# Mutating an antibody Fv against a bacterial nucleotidyltransferase domain-containing protein

Target sequence: MKAEDNPMNRCAGFREPLSLFRYTAEQREEILAALKGVLAAQPEVVFAYAYGSFLENRPFRDIDVGIYVTVEDERRAASLALDTATTLEAAVRCLFMREPRGVSGENCPCLRCPPVDVRVLNWAPVSFCYHVLRGRLLFSRDEDVRARWAERVISCYLDSRPLRHRALKEAMLSWT

Starting Fv, numbered sequentially along each chain: VH: EVKLEESGGGLVQPGGSMKLSCAASGFSISDDSDDWVRQSPEKGLEWVAEIRLILYYLAIHYAESVKGRFTVSRDDSKSSVYLQMNSLRAEDTGIYYCSGGYLQYWGQGTLVTVSA VL: QVVLTQSPGIMSASPGEKVTITCSASSSVDDIYWFQQKPGTSPKLWIYSTSNLASGVPARFRGSGSGTSYSLTISRMEAEDAATYYCQQYELLSLTFGGGTKLEIK

Predicted complex (target, then binder):
């Protein structure tokens, strides 16, 4: 049997990007403050949330950020999210890496720096937005827009709870 | 040529206050880190505070020994960094250096003596 | 808070002698920075990011190490190298210096 033809064997030499991170509460607050600074400087971002396991006192893989944007085109909003993620990752890198000017800077890899995942909230599913809403508000440029969005998310989520509960029960019964 | 010059040191009684100034020239403090580092025979070099701009976030951090008593600030229009020191203790005695560019550039230091 | 322990605290070396100064961290750090200070003067950045010589530092100096164990080495001691050397590390919210190593010329 030839090991070279096994797909898992062909990947055996590659490093998995599956680092787990854990920070103190003070370090998490400092990282969140840096993320807020970047997001507040992005004029197309109306508000942003951090969410997911980074906010919890346990190991995590990445920092999750949800953004609500003024961009009306979904493809352009997705491009903005990728650019924003790059900038947020640069800010995190600068927090962890202090180096003299004129040496390896923001292009130097930071193996202790978590990746930042940015998702657009404007067209996201209600259940996802509800999950994000329960996270940490990082920044808001227009509280009227954010509050109306939050009301709609909560209302739509609660209105659909019986359907999700029923779907879950039906899925569980099919396991037998 | 990069220059940093500290001023404002002197003798002060325990519980007193003092404000140190650091004037910078030859580089932009808005794009770099600025740090206060003190030195005493007993403790050697001891980092005190940082103020640095990280993209759009002005990061300000203090050593645990001075947190709540010291406040760092900067005035980009005057190319100056300040250290406001309150509730001073004998342990705060030392030479205070202003440093810039991620500890690349150092001033000559100013002596702070906290004694009854 | 990461504690840096330098060894030795004081040492003497003759001209031409190899000198090694160590810096041990209480937990793993990414990089160590070295500073040289002569009496009556401010510290000078000497070695950055563990192994890179700052501008104007003689090639006889070398930095090395990883994890918790780092060193500064002078291949051939010269009189002008007599100074106190400090190591320094940075982790988020924790910037600390070692206690220093005073290097004297015999």
């Amino acid at each position: 049997m030839k090991a070279e033809d096994n797909p898992m064997n062909r990947c055996a030499g590659f490093r998995e990007p599956l680092s787990l991170f854990r920070y103190t509460a003070e370090q998490r607050e400092e990282i969140l403050a840096a993320l807020k600074g970047v997001l507040a400087a992005q004029p197309e971002v109306v508000f942003a949330y951090a969410y997911g396991s980074f906010l919890e006192n346990r190991p995590f893989r990445d920092i999750d950020v949800g953004i609500y944007v003024t961009v009306e085109d979904e493809r352009r909003a997705a491009s903005l999210a990728l650019d924003t993620a790059t900038t947020l990752e640069a800010a995190v890198r600068c927090l962890f890496m202090r180096e003299p000017r004129g040496v390896s800077g923001e292009n130097c890899p930071c193996l202790r720096c978590p990746p930042v995942d940015v998702r657009v909230l404007n067209w996201a599913p209600v259940s996802f937005c509800y999950h994000v809403l329960r996270g940490r508000l990082l920044f808001s440029r227009d509280e009227d827009v954010r509050a109306r969005w939050a009301e709609r998310v909560i209302s739509c989520y609660l209105d659909s709870r019986p359907l999700r509960h029923r779907a879950l029960k039906e899925a569980m019964l099919s396991w037998t | 040529e990069v220059k940093l010059e500290e001023s404002g040191g002197g003798l002060v009684q325990p519980g007193g206050s003092m404000k140190l100034s650091c004037a910078a020239s030859g580089f932009s403090i808005s794009d770099d880190s600025d740090d206060w580092v003190r030195q005493s025979p007993e403790k050697g070099l001891e980092w005190v505070a940082e103020i640095r701009l990280i993209l759009y976030y002005l990061a300000i951090h203090y050593a645990e020994s001075v947190k709540g008593r010291f406040t760092v600030s900067r005035d980009d229009s005057k190319s100056s960094v300040y250290l406001q020191m309150n509730s001073l203790r004998a342990e705060d005695t030392g030479i205070y250096y202003c440093s810039g560019g991620y500890l690349q550039y150092w001033g000559q230091g100013t002596l702070v003596t906290v004694s009854a | 808070q990461v504690v840096l322990t330098q060894s030795p605290g004081i040492m003497s070396a003759s001209p031409g002698e190899k000198v090694t100064i160590t810096c041990s961290a209480s937990s793993s750090v990414d990089d160590i920075y070295w500073f040289q200070q002569k009496p009556g003067t401010s510290p000078k950045l000497w070695i950055y990011s563990t192994s890179n010589l700052a501008s104007g530092v003689p090639a006889r100096f070398r930095g090395s190490g990883s994890g918790t164990s780092y060193s500064l080495t002078i291949s051939r001691m010269e009189a002008e190298d007599a100074a106190t050397y400090y190591c320094q590390q940075y982790e988020l919210l924790s910037l600390t210096f070692g206690g220093g190593t005073k290097l004297e010329i015999k």

All structures and binding effects described here were computationally predicted, not measured.

## VL Y90->E + VL L93->Y

VL Y90->E + L93->Y was predicted to bind far worse than the starting design. In CDR-L3, Y90 had hydrogen-bonded to the target's L95 backbone and lain against F96 and R98, while L93 rested on target E26, Q27 and E30. The variant could not be placed reliably, leaving the cause open.

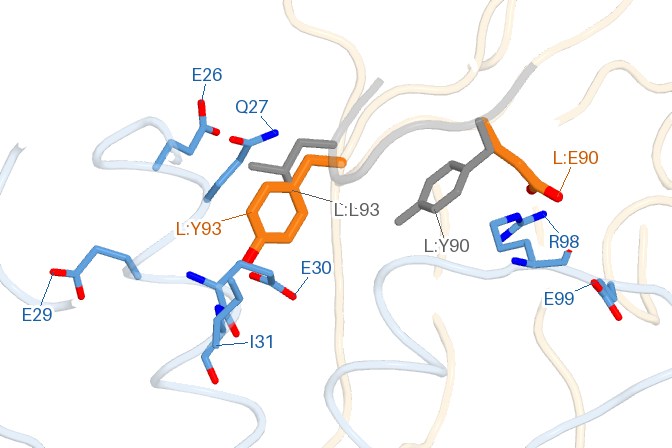
VL Y90->E + L93->Y overlaid on the earlier pose near target E26, Q27, E30 and R98, with old side chains gray, new ones orange and target residues blue. Each close-up shows one of several predicted models, with close polar atoms joined by dashes; the text goes by what most predictions agree on, which may be fewer bonds.

## VH I54->P + VL L93->A

VH I54->P + VL L93->A also brought a large predicted loss, with no dependable pose. I54, in CDR-H2, had covered target A91, C94 and L95. Proline may have distorted that loop, while alanine offered less surface than VL L93.

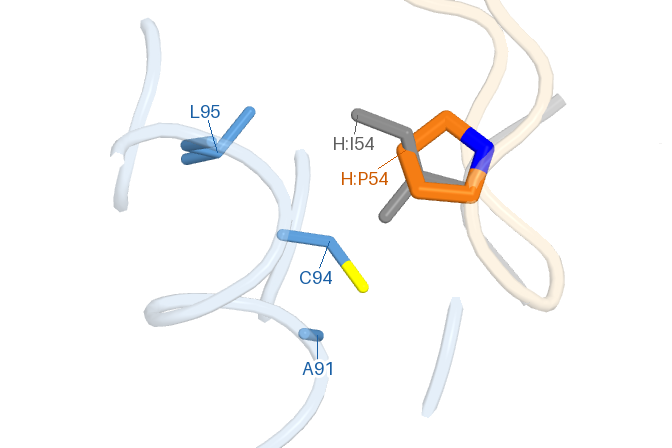
VH I54->P beside target A91, C94 and L95.

## VH E50->Y + VL Y90->W

VH E50->Y + VL Y90->W was predicted to diminish binding sharply. Target R98 lost its salt bridges to both VH E50 and D35, and the new tyrosine only grazed target E30. Tryptophan still met R98 but gave up target L95 and F96. Leaving the arginine without its acidic partners was probably costly.

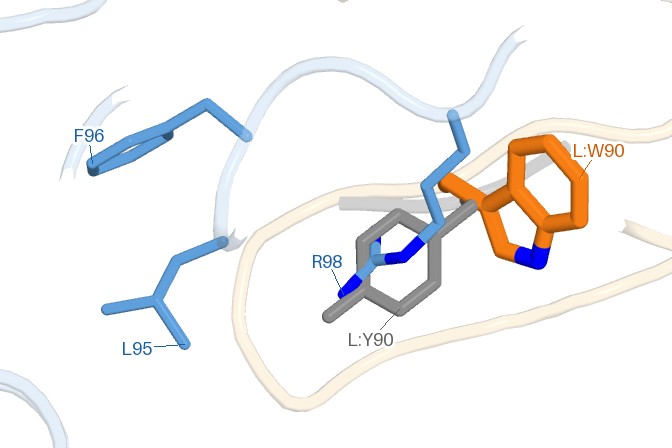
VL Y90->W with target L95, F96 and R98.

## VH Y57->A + VL L93->I

For VH Y57->A + VL L93->I, the predicted loss was large and the pose uncertain. Y57 had hydrogen-bonded to target E30 and lain along A33 and A34, a job needing reach and a polar tip that alanine lacks. The branching change at VL 93 may also have contributed.

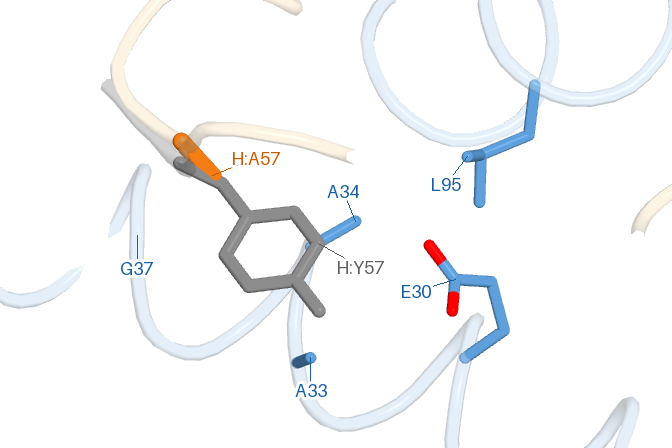
VH Y57->A near target E30, A33 and A34.

## VH G101->N + VL D31->W

VH G101->N + VL D31->W was predicted to bind better and became the working design. Glycine had merely brushed target P100, whereas asparagine packed against P100 and R101 and hydrogen-bonded to the R101 backbone. In CDR-L1, tryptophan replaced an unengaged aspartate and covered target M97, C108 and P109, a nonpolar patch suited to a broad ring. Either mutation could have supplied the gain.

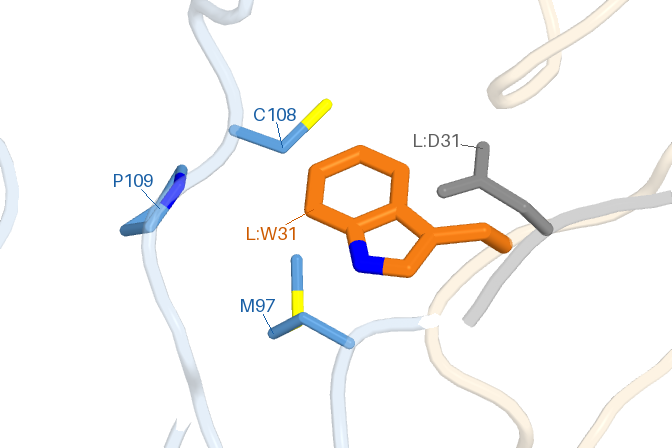
VL D31->W with target M97, C108 and P109.

## VH Y102->V + VL L95->G

VH Y102->V + VL L95->G gave a large predicted loss. Valine kept the tyrosine's contacts with target R98, E99 and P100, but glycine abandoned R98, and backbone hydrogen bonds from VL S28 and Y90 disappeared. Removing the leucine may have loosened CDR-L3, though it was never tested alone.

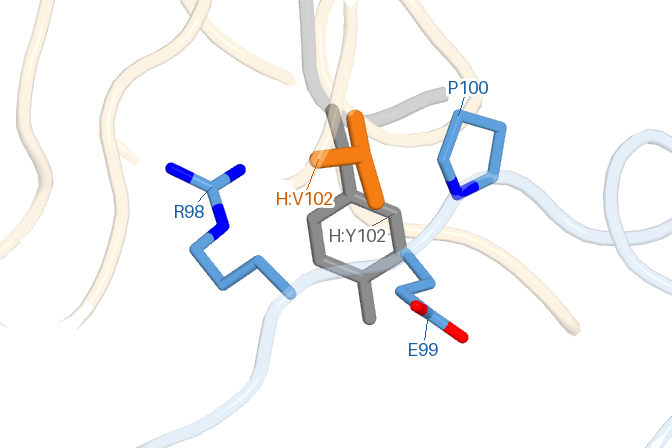
VH Y102->V against target R98, E99 and P100.

## VH Y56->L + VH L103->Q + VL Y48->W + VL Y90->D

VH Y56->L + L103->Q + VL Y48->W + Y90->D was predicted to bind much worse. VH Y56 had covered target G37, V38 and A41, and VH L103 had skimmed R98. VL Y48 had contacted target V103 and S104, and VL Y90 again traded its ring for an acid. Without a trustworthy pose, these effects could not be separated.

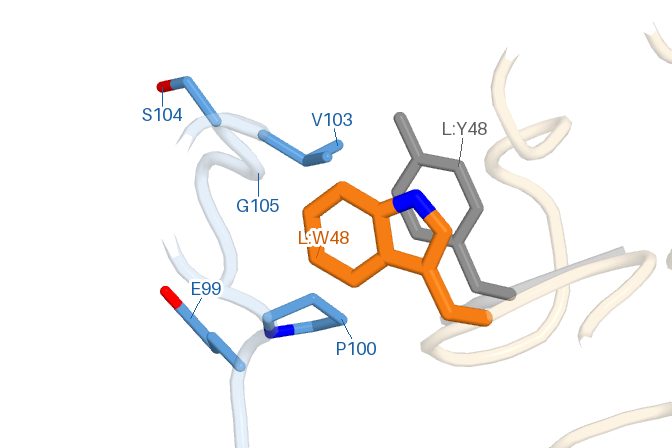
VL Y48->W near target P100, V103 and S104.

## VH Y56->I + VH A59->N + VH Y102->K + VL D30->I

VH Y56->I + A59->N + Y102->K + VL D30->I was predicted to diminish binding greatly, and its pose was unresolved. Isoleucine could not replace VL D30's salt bridge to target R112, and lysine put positive charge where VH Y102 had met target R98. Both seemed likelier liabilities than changing VH A59, which scarcely reached target E30.

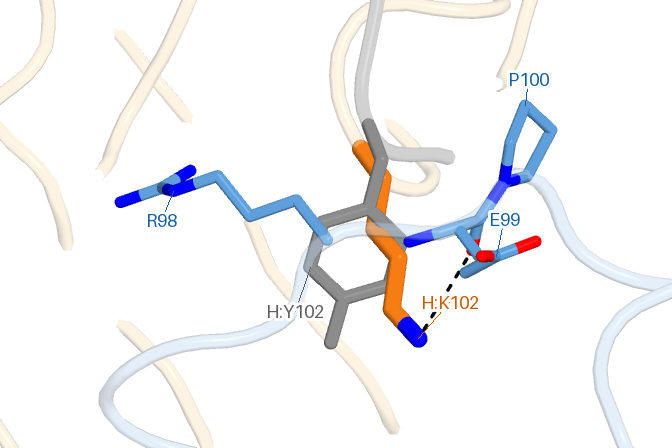
VH Y102->K near target R98, E99 and P100.

## VL Y48->I + VL Y90->F

VL Y48->I + Y90->F left predicted binding about unchanged and was not adopted. Isoleucine kept contact with target V103 and phenylalanine with R98, but both tyrosines' hydrogen bonds to the target backbone went, as did the VH D35 salt bridge. VL E91 gained a hydrogen bond to the R98 backbone, perhaps compensating. Neither hydroxyl appeared indispensable.

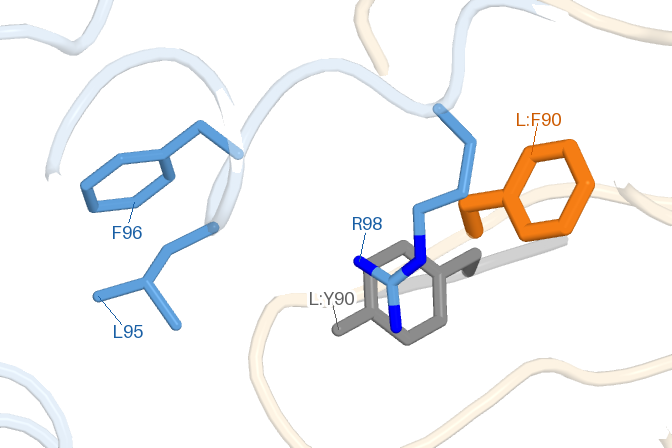
VL Y90->F with target L95, F96 and R98.

## VH L55->Q + VL Y48->F

VH L55->Q + VL Y48->F produced a predicted loss. Leucine had covered target A90 and A91, but glutamine reached only A91, and neighbouring VH Y56 left target V38. Phenylalanine retained target V103 and S104 without the hydrogen bond. Since the previous variant tolerated losing that bond, a polar amide facing alanines was the likelier problem.

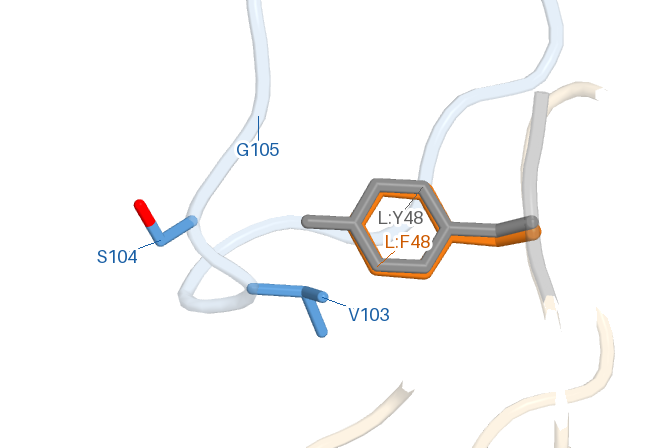
VL Y48->F beside target V103 and S104.

## VH N101->W + VL L92->V

VH N101->W + VL L92->V was predicted to bind worse. Tryptophan still touched target R101 but lost P100 and the asparagine's hydrogen bond. The shorter valine withdrew from target Q27 and I31, and the backbone hydrogen bond to Q27 went too. New hydrogen bonds from VH Q104 and VL N52 apparently did not make up for this.

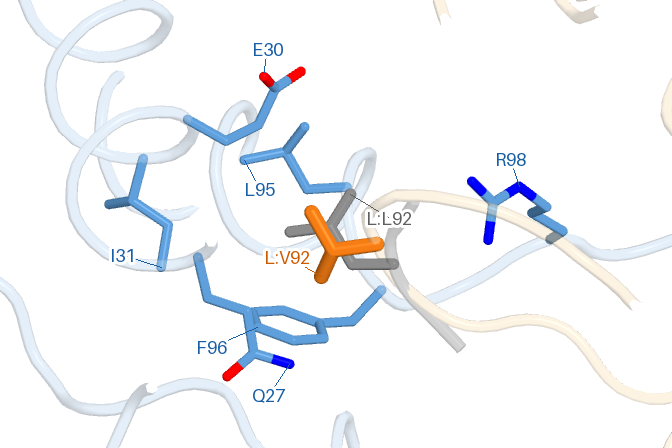
VL L92->V among target Q27, E30, I31, L95 and F96.

## VH L55->F + VH Y56->A

VH L55->F + Y56->A was predicted to boost binding and became the working design. Phenylalanine kept target A90 and A91 and extended to T87, while alanine only grazed G37 and A41. A wider nonpolar face probably suited this helix of small residues, and the tyrosine proved dispensable in this pairing.

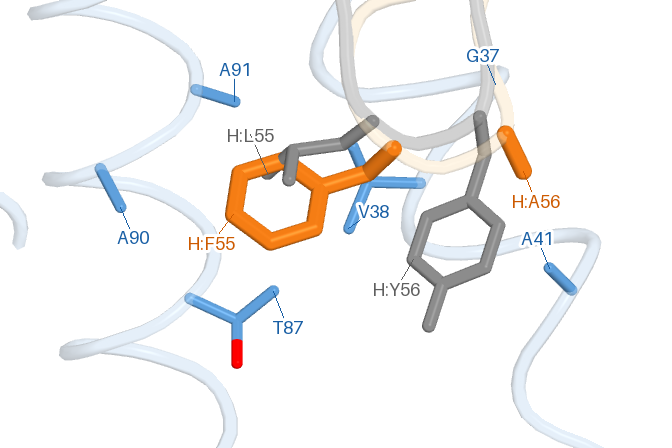
VH L55->F + Y56->A facing target G37, V38, A41, T87, A90 and A91.

## VH S33->N + VH Y57->D

With VH S33->N + Y57->D came a large predicted loss and no reliable pose. S33 had hardly touched target R98, whereas Y57 had bonded to target E30. Aspartate there would remove the ring and probably repel the glutamate. Both variants lacking Y57 fared badly, although each carried another mutation.

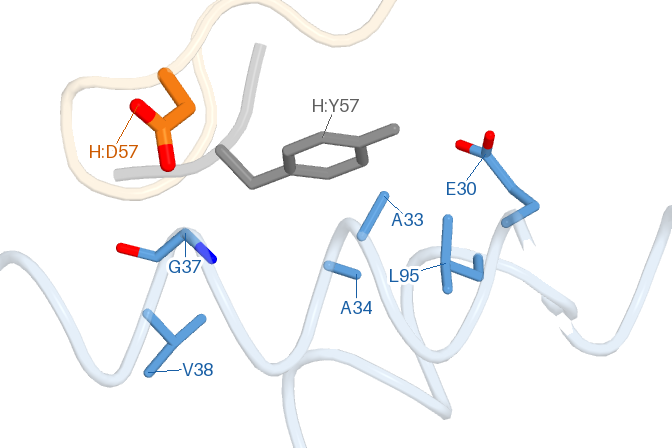
VH Y57->D overlaid on the earlier pose near target E30, A33 and A34.

## VH D32->E + VH L53->Q + VH Y102->I + VL Y48->R

VH D32->E + L53->Q + Y102->I + VL Y48->R gave a predicted gain and was carried forward. The framework arginine kept target V103 and formed a salt bridge with E106, plausibly the main benefit, though it was not isolated. Isoleucine preserved the contacts with target R98, E99 and P100. Glutamate packed against target R101 without the former salt bridge, and VH 53 stayed out of contact.

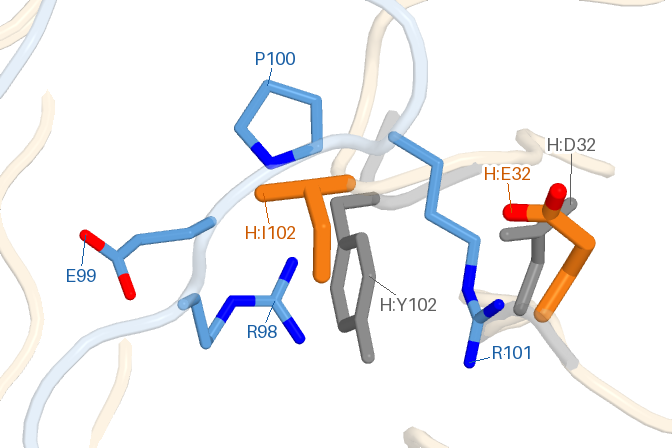
VH D32->E + Y102->I with target R98, E99, P100 and R101.

## VH I102->Y + VL W31->Y + VL R48->Y + VL L93->G

VH I102->Y + VL W31->Y + R48->Y + L93->G was predicted to bind worse. VH 102 kept its partners, and VL Y31 exchanged packing on target P109 for a hydrogen bond to its backbone. VL Y48 regained its bond to target V103 but surrendered the E106 salt bridge, while glycine lost target E26, Q27 and E30. These last losses offered the simplest explanation.

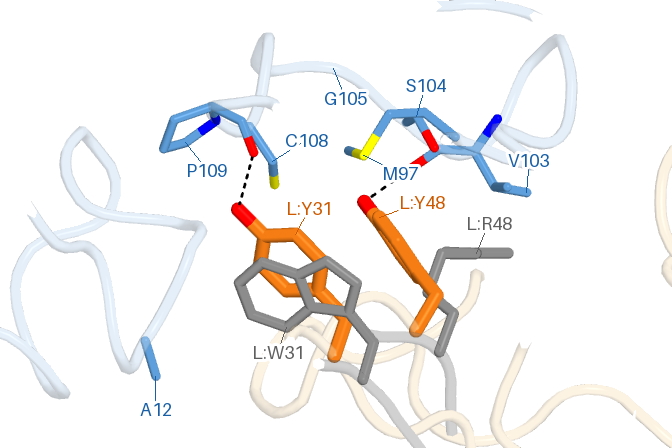
VL W31->Y + R48->Y near target M97, V103, S104, C108 and P109.

## What the predictions favor

The best design carried VH D32->E + L53->Q + L55->F + Y56->A + G101->N + Y102->I and VL D31->W + Y48->R. It was predicted to bind far better than the start, with a confidently modelled interface.

Final sequence: VH: EVKLEESGGGLVQPGGSMKLSCAASGFSISDESDDWVRQSPEKGLEWVAEIRQIFAYLAIHYAESVKGRFTVSRDDSKSSVYLQMNSLRAEDTGIYYCSGNILQYWGQGTLVTVSA VL: QVVLTQSPGIMSASPGEKVTITCSASSSVDWIYWFQQKPGTSPKLWIRSTSNLASGVPARFRGSGSGTSYSLTISRMEAEDAATYYCQQYELLSLTFGGGTKLEIK

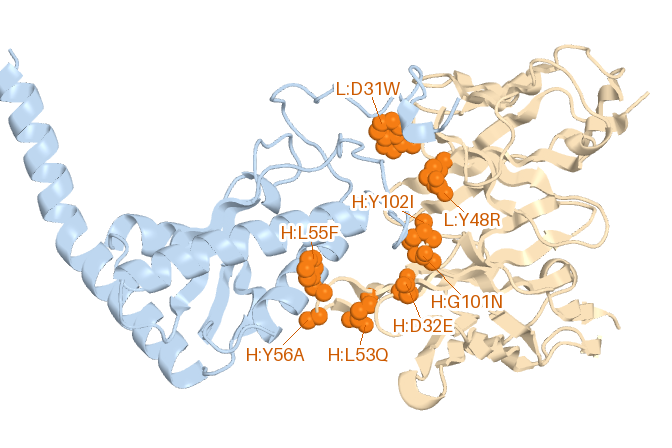
The final complex, with the target pale blue, the binder pale orange and side chains differing from the start as orange spheres.

On the target's loops, the predictions favored complementary charge: VH D35 and E50 around R98, VL D30 against R112, and VL R48 against E106. They also favored tryptophan at VL 31 over target M97, C108 and P109, asparagine at VH 101 for the R101 backbone, and isoleucine or tyrosine at VH 102. VL 90 suited tyrosine or phenylalanine, with VL L95 also flanking R98.

On the helices, they favored nonpolar coverage from VH I54 and F55, accompanied by a small VH 56. VH Y57 supplied a ring and a hydrogen bond to target E30, and leucines at VL 92 and 93 covered the surface around target Q27.

The changes to avoid, all inferred from combined mutations, were removing the acids facing target arginines, putting acids at VL 90 or VH 57, making VH 55 polar, and replacing the CDR-L3 leucines.